# Side chain by side chain: a nanobody against citrate-binding protein

The target is citrate-binding protein from *Hevea brasiliensis*.

Target sequence: DPTDGFTEVPLTEDNFVIQKPYDKPLNDRYSYKNGIRRLWVYENDKPFKVGSPTRPRTEIRIKGHDYSSGVWQFEGQVHVPEGTSGVTVMQVFGAVNKATALQLRVYNGDLKSYKSNSVATDIYNKWLRVNVIHKVGKGEITVFINGQQKLVVNDDGPAEHYFKCGVYAAPDGSSNYMESRWKNIKLYKSDNK

Starting nanobody, numbered sequentially along the chain: EVQLVESGGGLVQPGGSLTLSCAASGFTVSNYNMAWYRQAPGKKRELVAGISPDGRTGYMDSVKGRFTISRDNAKNSVYLQMNSLRAEDTAVYYCAAIRDNSRPELGYWGQGTLVTVSS

Predicted complex (target, then binder):
């Protein structure tokens, strides 16, 4: 199991900061009911900050546990409804000279690293368990789907990192409506140091 | 070494125009969200305009239609064309290369250029 040798880092609601279109109240793009966080956004929504050229998002930024060393793991279960495409659903943020070390994106029911490496197919309308391990000392990120290793990639160098999940319109085009649902979001740190 | 150097600030009458320039070295501007911020005396620094790696632009509401951000990749430079200037546009203008929109202070910043709009 990808969590073997890891210790859970407790999270409270204070750790789940929602980045959303700046002109929308929270409940217009986000809900948390029965343990399920629903995040949605439209292609023509505003960016998360006034004046920003970035694309629309509704994302959980996991705050309070930014890291620059060690071995860290994100775990969560994601459900993407059919019709959502051209969208980032999970990120490892932070790299040298650019924003992110990893983006997991959905394109027409396929889950990919950016636009390239496939990690799962036919993902619509079912729950997937996602585990992402970042070994900062090795510059390495490993992605697990339903407990199976699917991808190992190099990160893009040292930075202060954190995890995000939700929906973020991809630069190459997105569906008009984008939604992901997340449950059981957890953060782990390696026992090995 | 990373540097951002602004130029083109000065004194201008209301209704006038200025072009601000930002020359970058030590990194490639087309790989970053490049932005112009401004800070007026006694006010918080605010995002005026930004341009993404893929060329999307964003503007604060009060400057939309009057200001245009642009990028020249060959010169590794970013510009802010400011038209129909108003007294409230008076500020120090900063060029920035932004990595994390939620933590803009961690980006690269220039020293600023003063724009004064006065009748």
């Amino acid at each position: 199991d990808p969590t073997d040798g890891f210790t859970e880092v407790p999270l409270t609601e204070d750790n789940f900061v929602i980045q959303k279109p700046y002109d929308k109240p929270l409940n217009d793009r986000y809900s948390y009911k029965n343990g399920i966080r629903r995040l949605w956004v439209y292609e023509n929504d505003k960016p998360f900050k006034v004046g920003s050229p970035t694309r629309p998002r509704t994302e959980i930024r996991i705050k309070g546990h930014d890291y620059s060393s060690g071995v860290w793991q994100f775990e969560g279960q994601v459900h993407v409804p059919e019709g959502t495409s051209g969208v980032t659903v999970m990120q490892v943020f932070g790299a040298v000279n650019k924003a992110t070390a990893l983006q997991l994106r959905v394109y027409n029911g396929d889950l990919k690293s950016y636009k390239s490496n496939s990690v799962a197919t036919d993902i619509y309308n079912k729950w997937l368990r996602v585990n992402v391990i970042h070994k900062v000392g090795k510059g390495e990120i490993t992605v697990f789907i339903n407990g199976q290793q699917k991808l190992v990639v190099n990160d893009d160098g040292p930075a202060e990192h954190y995890f995000k999940c939700g929906v973020y319109a991809a630069p190459d085009g997105s569906s008009n409506y984008m939604e992901s649902r997340w449950k059981n979001i957890k953060l782990y740190k390696s026992d090995n140091k | 070494e990373v540097q951002l150097v602004e130029s083109g600030g000065g004194l201008v009458q209301p209704g006038g125009s200025l072009t601000l320039s930002c020359a970058a070295s030590g990194f490639t501007v087309s790989n970053y969200n490049m932005a112009w911020y401004r800070q007026a005396p006694g006010k918080k620094r605010e995002l005026v305009a930004g341009i993404s790696p893929d060329g999307r632009t964003g503007y604060m509401d009060s400057v939309k239609g009057r200001f245009t951000i642009s990028r020249d990749n060959a010169k590794n430079s970013v510009y802010l064309q400011m038209n129909s200037l108003r007294a409230e546009d008076t500020a120090v203008y900063y060029c920035a290369a932004i990595r994390d929109n939620s933590r803009p202070e961690l980006g690269y910043w220039g020293q600023g250029t003063l724009v004064t709009v006065s009748s």

All structures and binding outcomes here are computed predictions, so experiments might tell a different story.

## 1. What does Y32H do in CDR1?

Y32H probably underperforms the starting design in silico, so the start remains the parent, the running best on which each variant is built. Neither tyrosine nor histidine holds a steady contact here. Elsewhere, binder Arg56 gains a hydrogen bond to the backbone of target Thr54, while binder Asp54 loses its salt bridge to target Arg55. Any cost may be indirect.

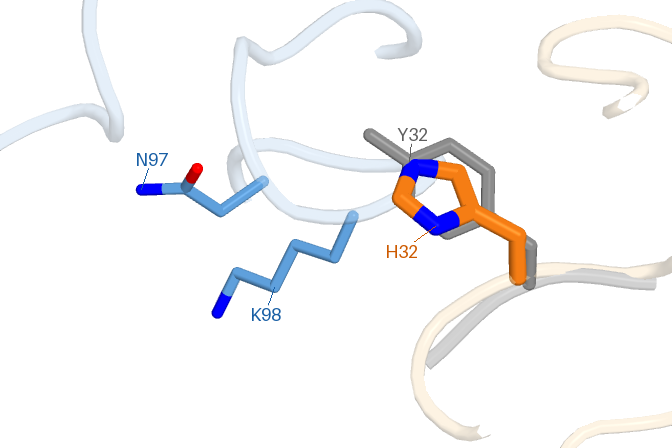
Y32H, with the old side chain in gray, the new one in orange, and target Asn97 and Lys98 in blue. The close-ups each come from a single predicted structure, whose polar contacts are dashed; the discussion ignores those that don't recur across predictions.

## 2. How does Y32Q compare?

Y32Q is predicted to weaken binding and is dropped. Glutamine only grazes target Asn97, and binder Arg99 settles against target Val96. These contacts don't explain the decline, though both edits at position 32 hint that tyrosine helps shape the binder's loops.

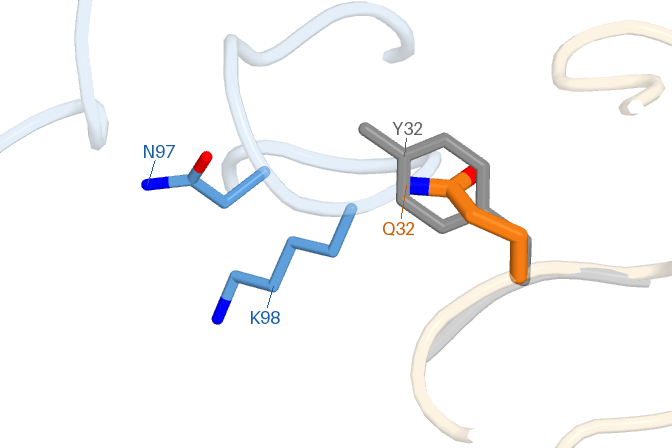
Y32Q beside target Asn97 and Lys98.

## 3. What happens with D54Y in CDR2?

D54Y scores below the parent, so Asp54 stays. Tyrosine trades the salt bridge with target Arg55 for packing against target Pro171, and binder Arg103 loses its bridge to target Glu160. Removing the negative charge, adding a bulky ring, or both could be responsible.

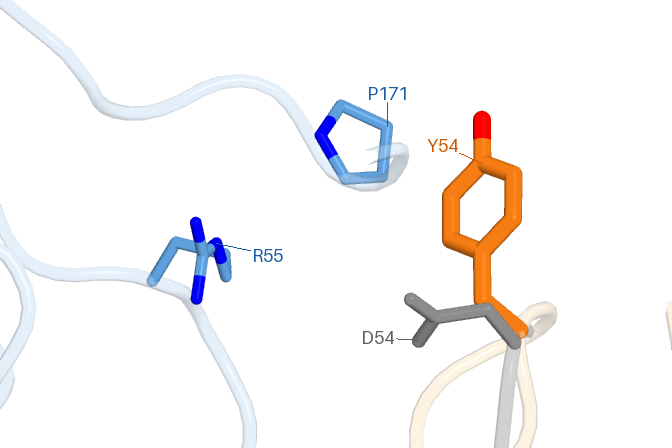
D54Y with target Arg55 and Pro171.

## 4. Does S102D suit CDR3?

S102D is predicted to strengthen binding, and this variant becomes the parent. Serine rests against target Phe48, whereas aspartate forms a salt bridge with target Arg61. That arginine also lies near the binder's Arg103, so an acid may ease the repulsion between them. Binder Asn33 also gains contact with target Pro53.

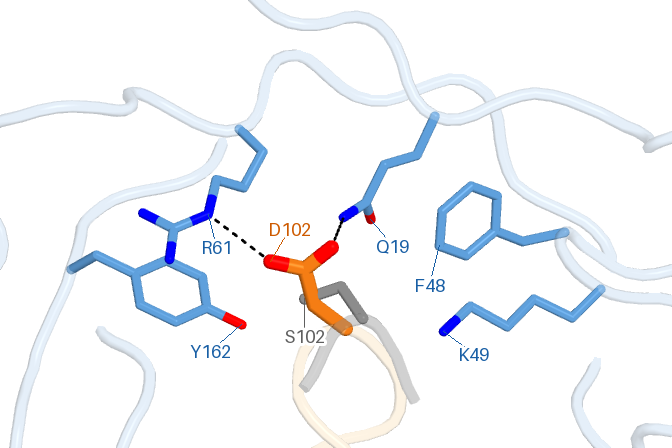
S102D among target Gln19, Phe48, Lys49, Arg61 and Tyr162.

## 5. What comes of N33I in CDR1?

N33I outperforms the parent in silico and is carried forward. Both side chains lie against target Pro53, so the likely difference is the quality of that contact. Isoleucine offers the nonpolar proline ring a matching surface, with no amide to pull away from water.

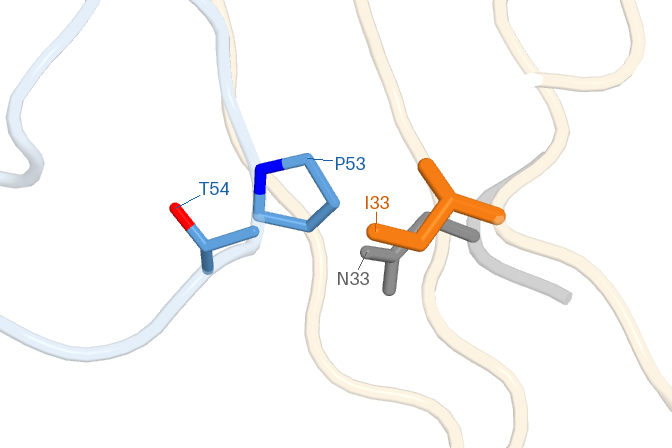
N33I next to target Pro53 and Thr54.

## 6. How does CDR3 respond to R103I?

R103I scores far below the parent and is discarded. Arginine makes a salt bridge with target Asp66, hydrogen-bonds to the backbone of target Glu160 and leans on target Tyr162. Isoleucine merely brushes the target's Lys49, Arg61 and Tyr162, and binder Asp54 loses its bridge too. Arginine's reach and charge seem to outweigh the cost of sitting near target Arg61.

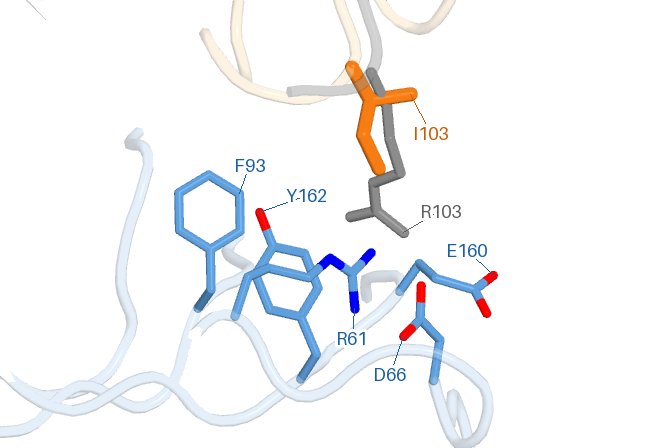
R103I with target Arg61, Asp66, Phe93, Glu160 and Tyr162.

## 7. What if D54E lengthens the acid?

D54E leaves predicted binding about unchanged, and the parent stands. Like tyrosine, glutamate contacts target Pro171 in place of bridging to target Arg55. That bridge therefore looks dispensable, and tyrosine's penalty more plausibly reflects its bulk or lack of charge.

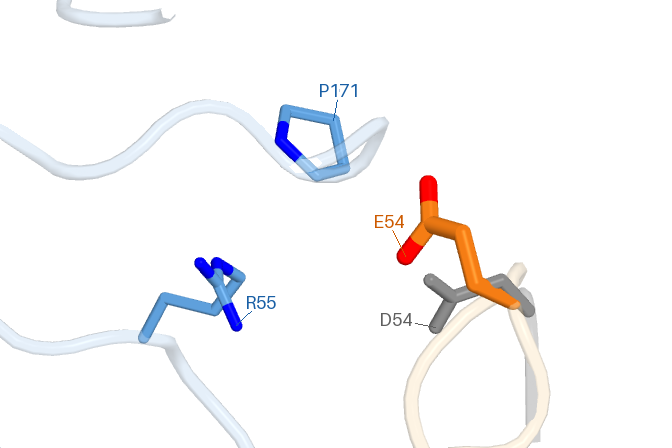
D54E with target Arg55 and Pro171.

## 8. Where does R56V leave the design?

R56V is predicted to diminish binding sharply, so Arg56 stays. This CDR2 arginine hydrogen-bonds to the backbone of target Pro53 and lies along target Arg55, despite their like charges. Valine only packs against Pro53. The lost contacts need not be the cause, as valine's branched, nonpolar shape may itself fit poorly.

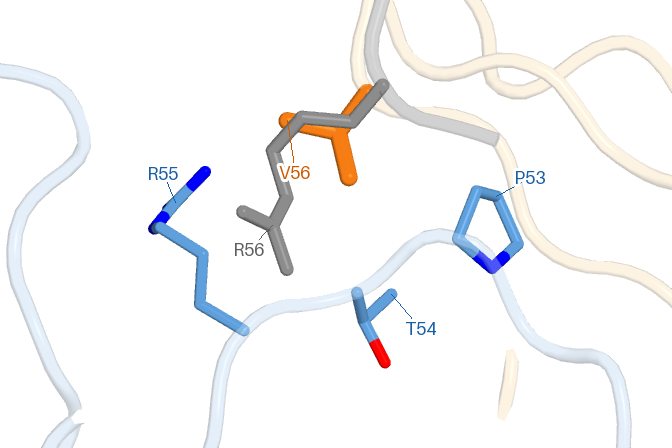
R56V beside target Pro53, Thr54 and Arg55.

## 9. What is the effect of S52I in CDR2?

S52I scores level with the parent and is not kept. Either residue sits against target Pro53. Binder Arg56 adds packing on that proline, and binder Tyr59 gains a backbone hydrogen bond with target Gly51, yet neither brings a clear net benefit.

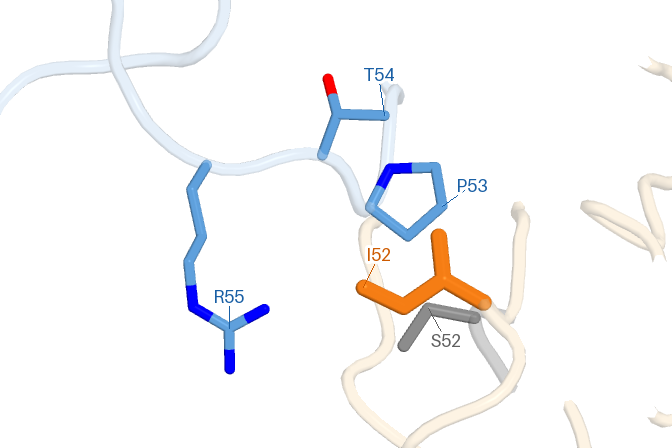
S52I near target Pro53, Thr54 and Arg55.

## 10. How does D102T fare?

D102T underperforms the parent by a wide margin in silico, so aspartate stays. Threonine touches target Phe48, as serine does, and gives up the bridge to target Arg61. Neighboring hydrogen bonds also disappear, from binder Asp100 to target Tyr162 and from binder Asn101 to target Lys49. The acid may help hold this stretch of CDR3 in place.

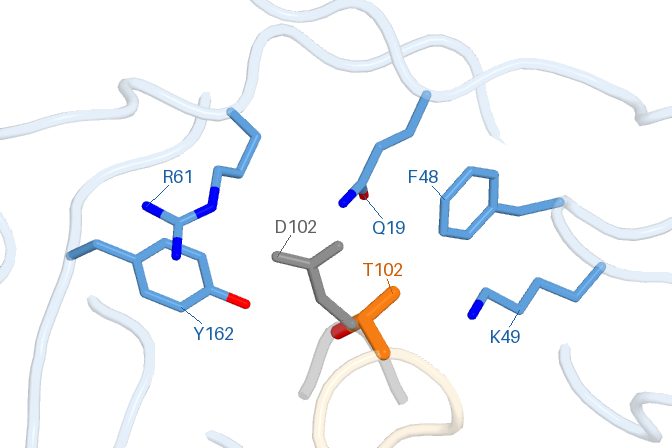
D102T among target Gln19, Phe48, Lys49, Arg61 and Tyr162.

## 11. What does N101L do next door?

N101L is predicted to boost binding and joins the parent. Asparagine's link is a backbone hydrogen bond to target Lys49, while leucine nestles against target Phe48. Covering the aromatic ring with a hydrophobic side chain plausibly more than repays the lost bond.

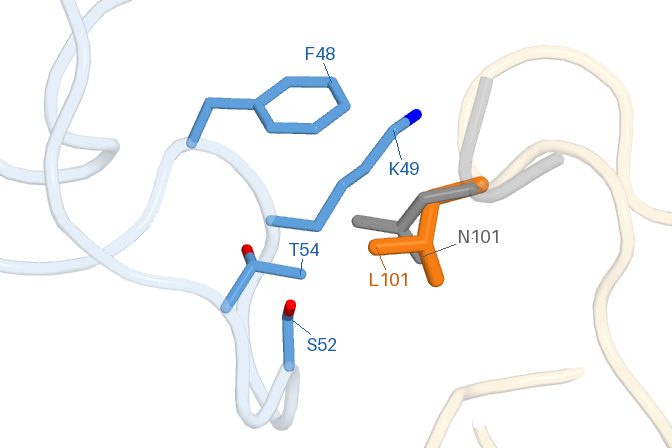
N101L with target Phe48, Lys49, Ser52 and Thr54.

## 12. And L101D at the same position?

L101D roughly matches the parent in silico, and leucine is retained. Aspartate restores the backbone bond to target Lys49, hydrogen-bonds to target Ser52 and Thr54, and forms a salt bridge with target Arg57. However, the Phe48 packing goes, as do hydrogen bonds from binder Gly50 to target Gly51 and from binder Asp61 to target Tyr22. The gains and losses appear to cancel.

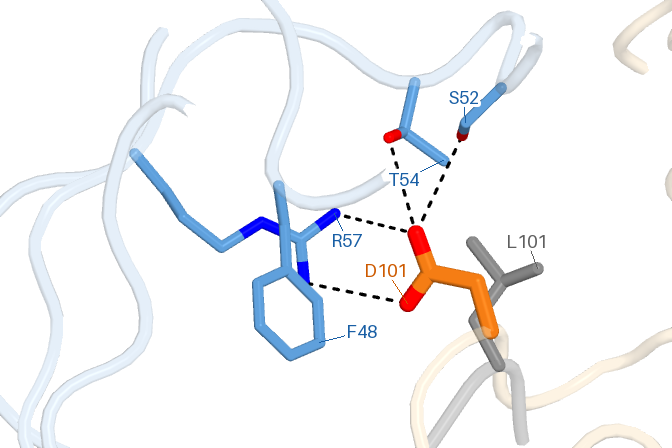
L101D with target Phe48, Ser52, Thr54 and Arg57.

## 13. What follows from G50Y in CDR2?

G50Y scores far below the parent and is set aside. Binder Gly50 makes a backbone-to-backbone hydrogen bond with target Gly51, an approach that probably leaves little room for a ring. The variant's placement on the target is too uncertain for its contacts to be interpreted.

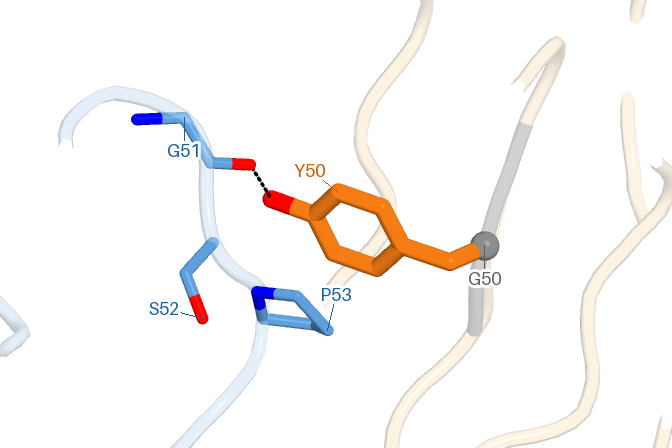
G50Y near target Gly51, Ser52 and Pro53, with the old binder laid onto the new pose.

## 14. What about G50L?

G50L is also predicted to weaken binding greatly, so glycine stays. Again, no reliable binding arrangement emerges. With aromatic and aliphatic replacements both faring badly, size is the likely problem where the binder meets the backbone of target Gly51.

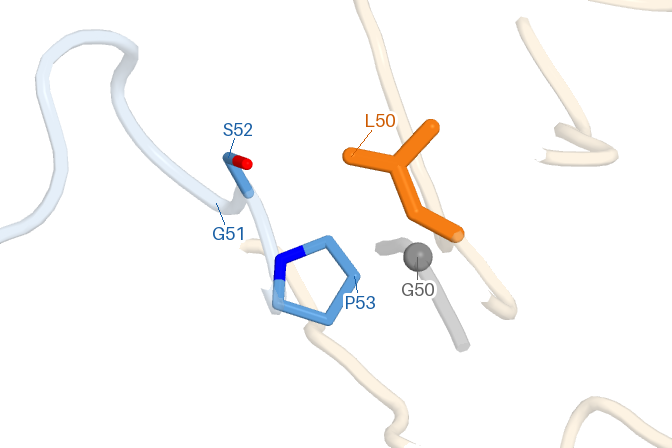
G50L near target Gly51, Ser52 and Pro53.

## 15. How does R99V play out in CDR3?

R99V makes little difference to predicted binding, and the parent is kept. Arginine only skims the target's Phe93, Ala95, Val96 and Ala99, and valine stays in light contact with Phe93 and Ala99, suggesting a peripheral role. Elsewhere, binder Tyr32 gains a hydrogen bond to target Asn97, while binder Asp100 loses packing on target Tyr162 and binder Asp102 loses a bridge to target Lys63.

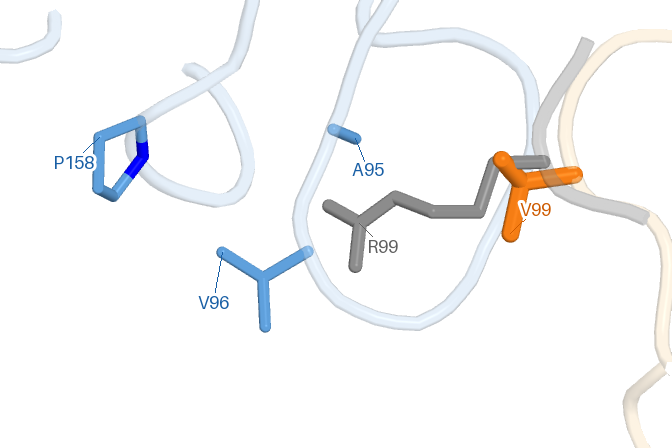
R99V with target Ala95, Val96 and Pro158.

## 16. What does R56S do in CDR2?

R56S scores about the same as the parent, which remains in place. Serine scarcely reaches target Pro53, giving up arginine's hydrogen bond there and its packing, and binder Gly50 loses its bond to target Gly51. Arginine's contacts thus seem optional. Valine's penalty may stem from its shape or nonpolar character, although the two variants have different parents.

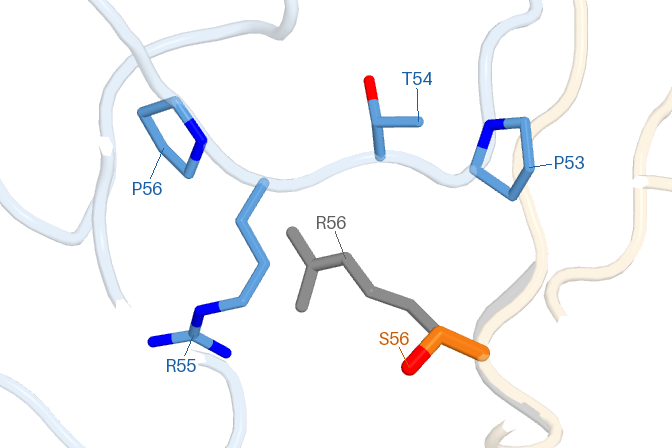
R56S beside target Pro53, Thr54, Arg55 and Pro56.

## What does this target want from a binder?

The top-ranked design carries N33I, N101L and S102D, and it far outperforms the start in silico.

Final sequence: EVQLVESGGGLVQPGGSLTLSCAASGFTVSNYIMAWYRQAPGKKRELVAGISPDGRTGYMDSVKGRFTISRDNAKNSVYLQMNSLRAEDTAVYYCAAIRDLDRPELGYWGQGTLVTVSS

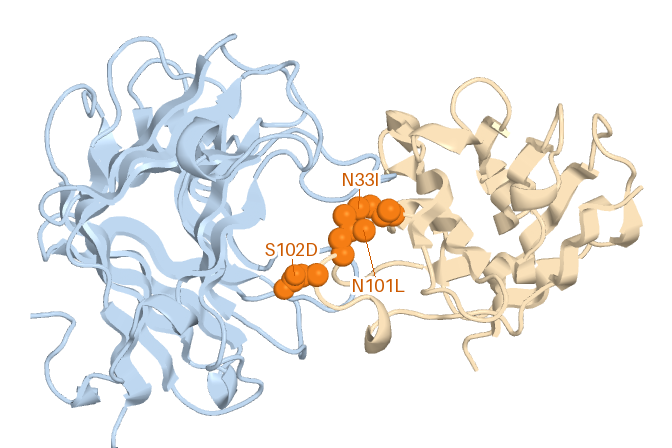
The final complex, with the target in pale blue, the binder in pale orange, and the N33I, N101L and S102D side chains as orange spheres.

In CDR3, the predictions favor complementary charges: Asp102 facing target Arg61 and Lys63, and Arg103 facing target Asp66 and Glu160. Binder Asp100, never varied, sits against target Phe93 and Tyr162. Position 101 accepts either leucine against target Phe48 or aspartate with a network of polar contacts.

Along the target's Gly51 to Pro53 loop, they favor a hydrophobic side chain at binder position 33 and glycine at 50, which lets the backbones meet. Framework residues also take part, with Leu47 against this loop and Asp61 bonded to target Tyr22. The binder tolerates Ile52, Glu54, Ser56 or Val99 without clear gain.

The predictions argue most strongly against bulk at binder position 50, valine at 56, and the uncharged replacements tried for Asp102 and Arg103. They also disfavor tyrosine at 54 and replacing Tyr32 with glutamine or, probably, histidine.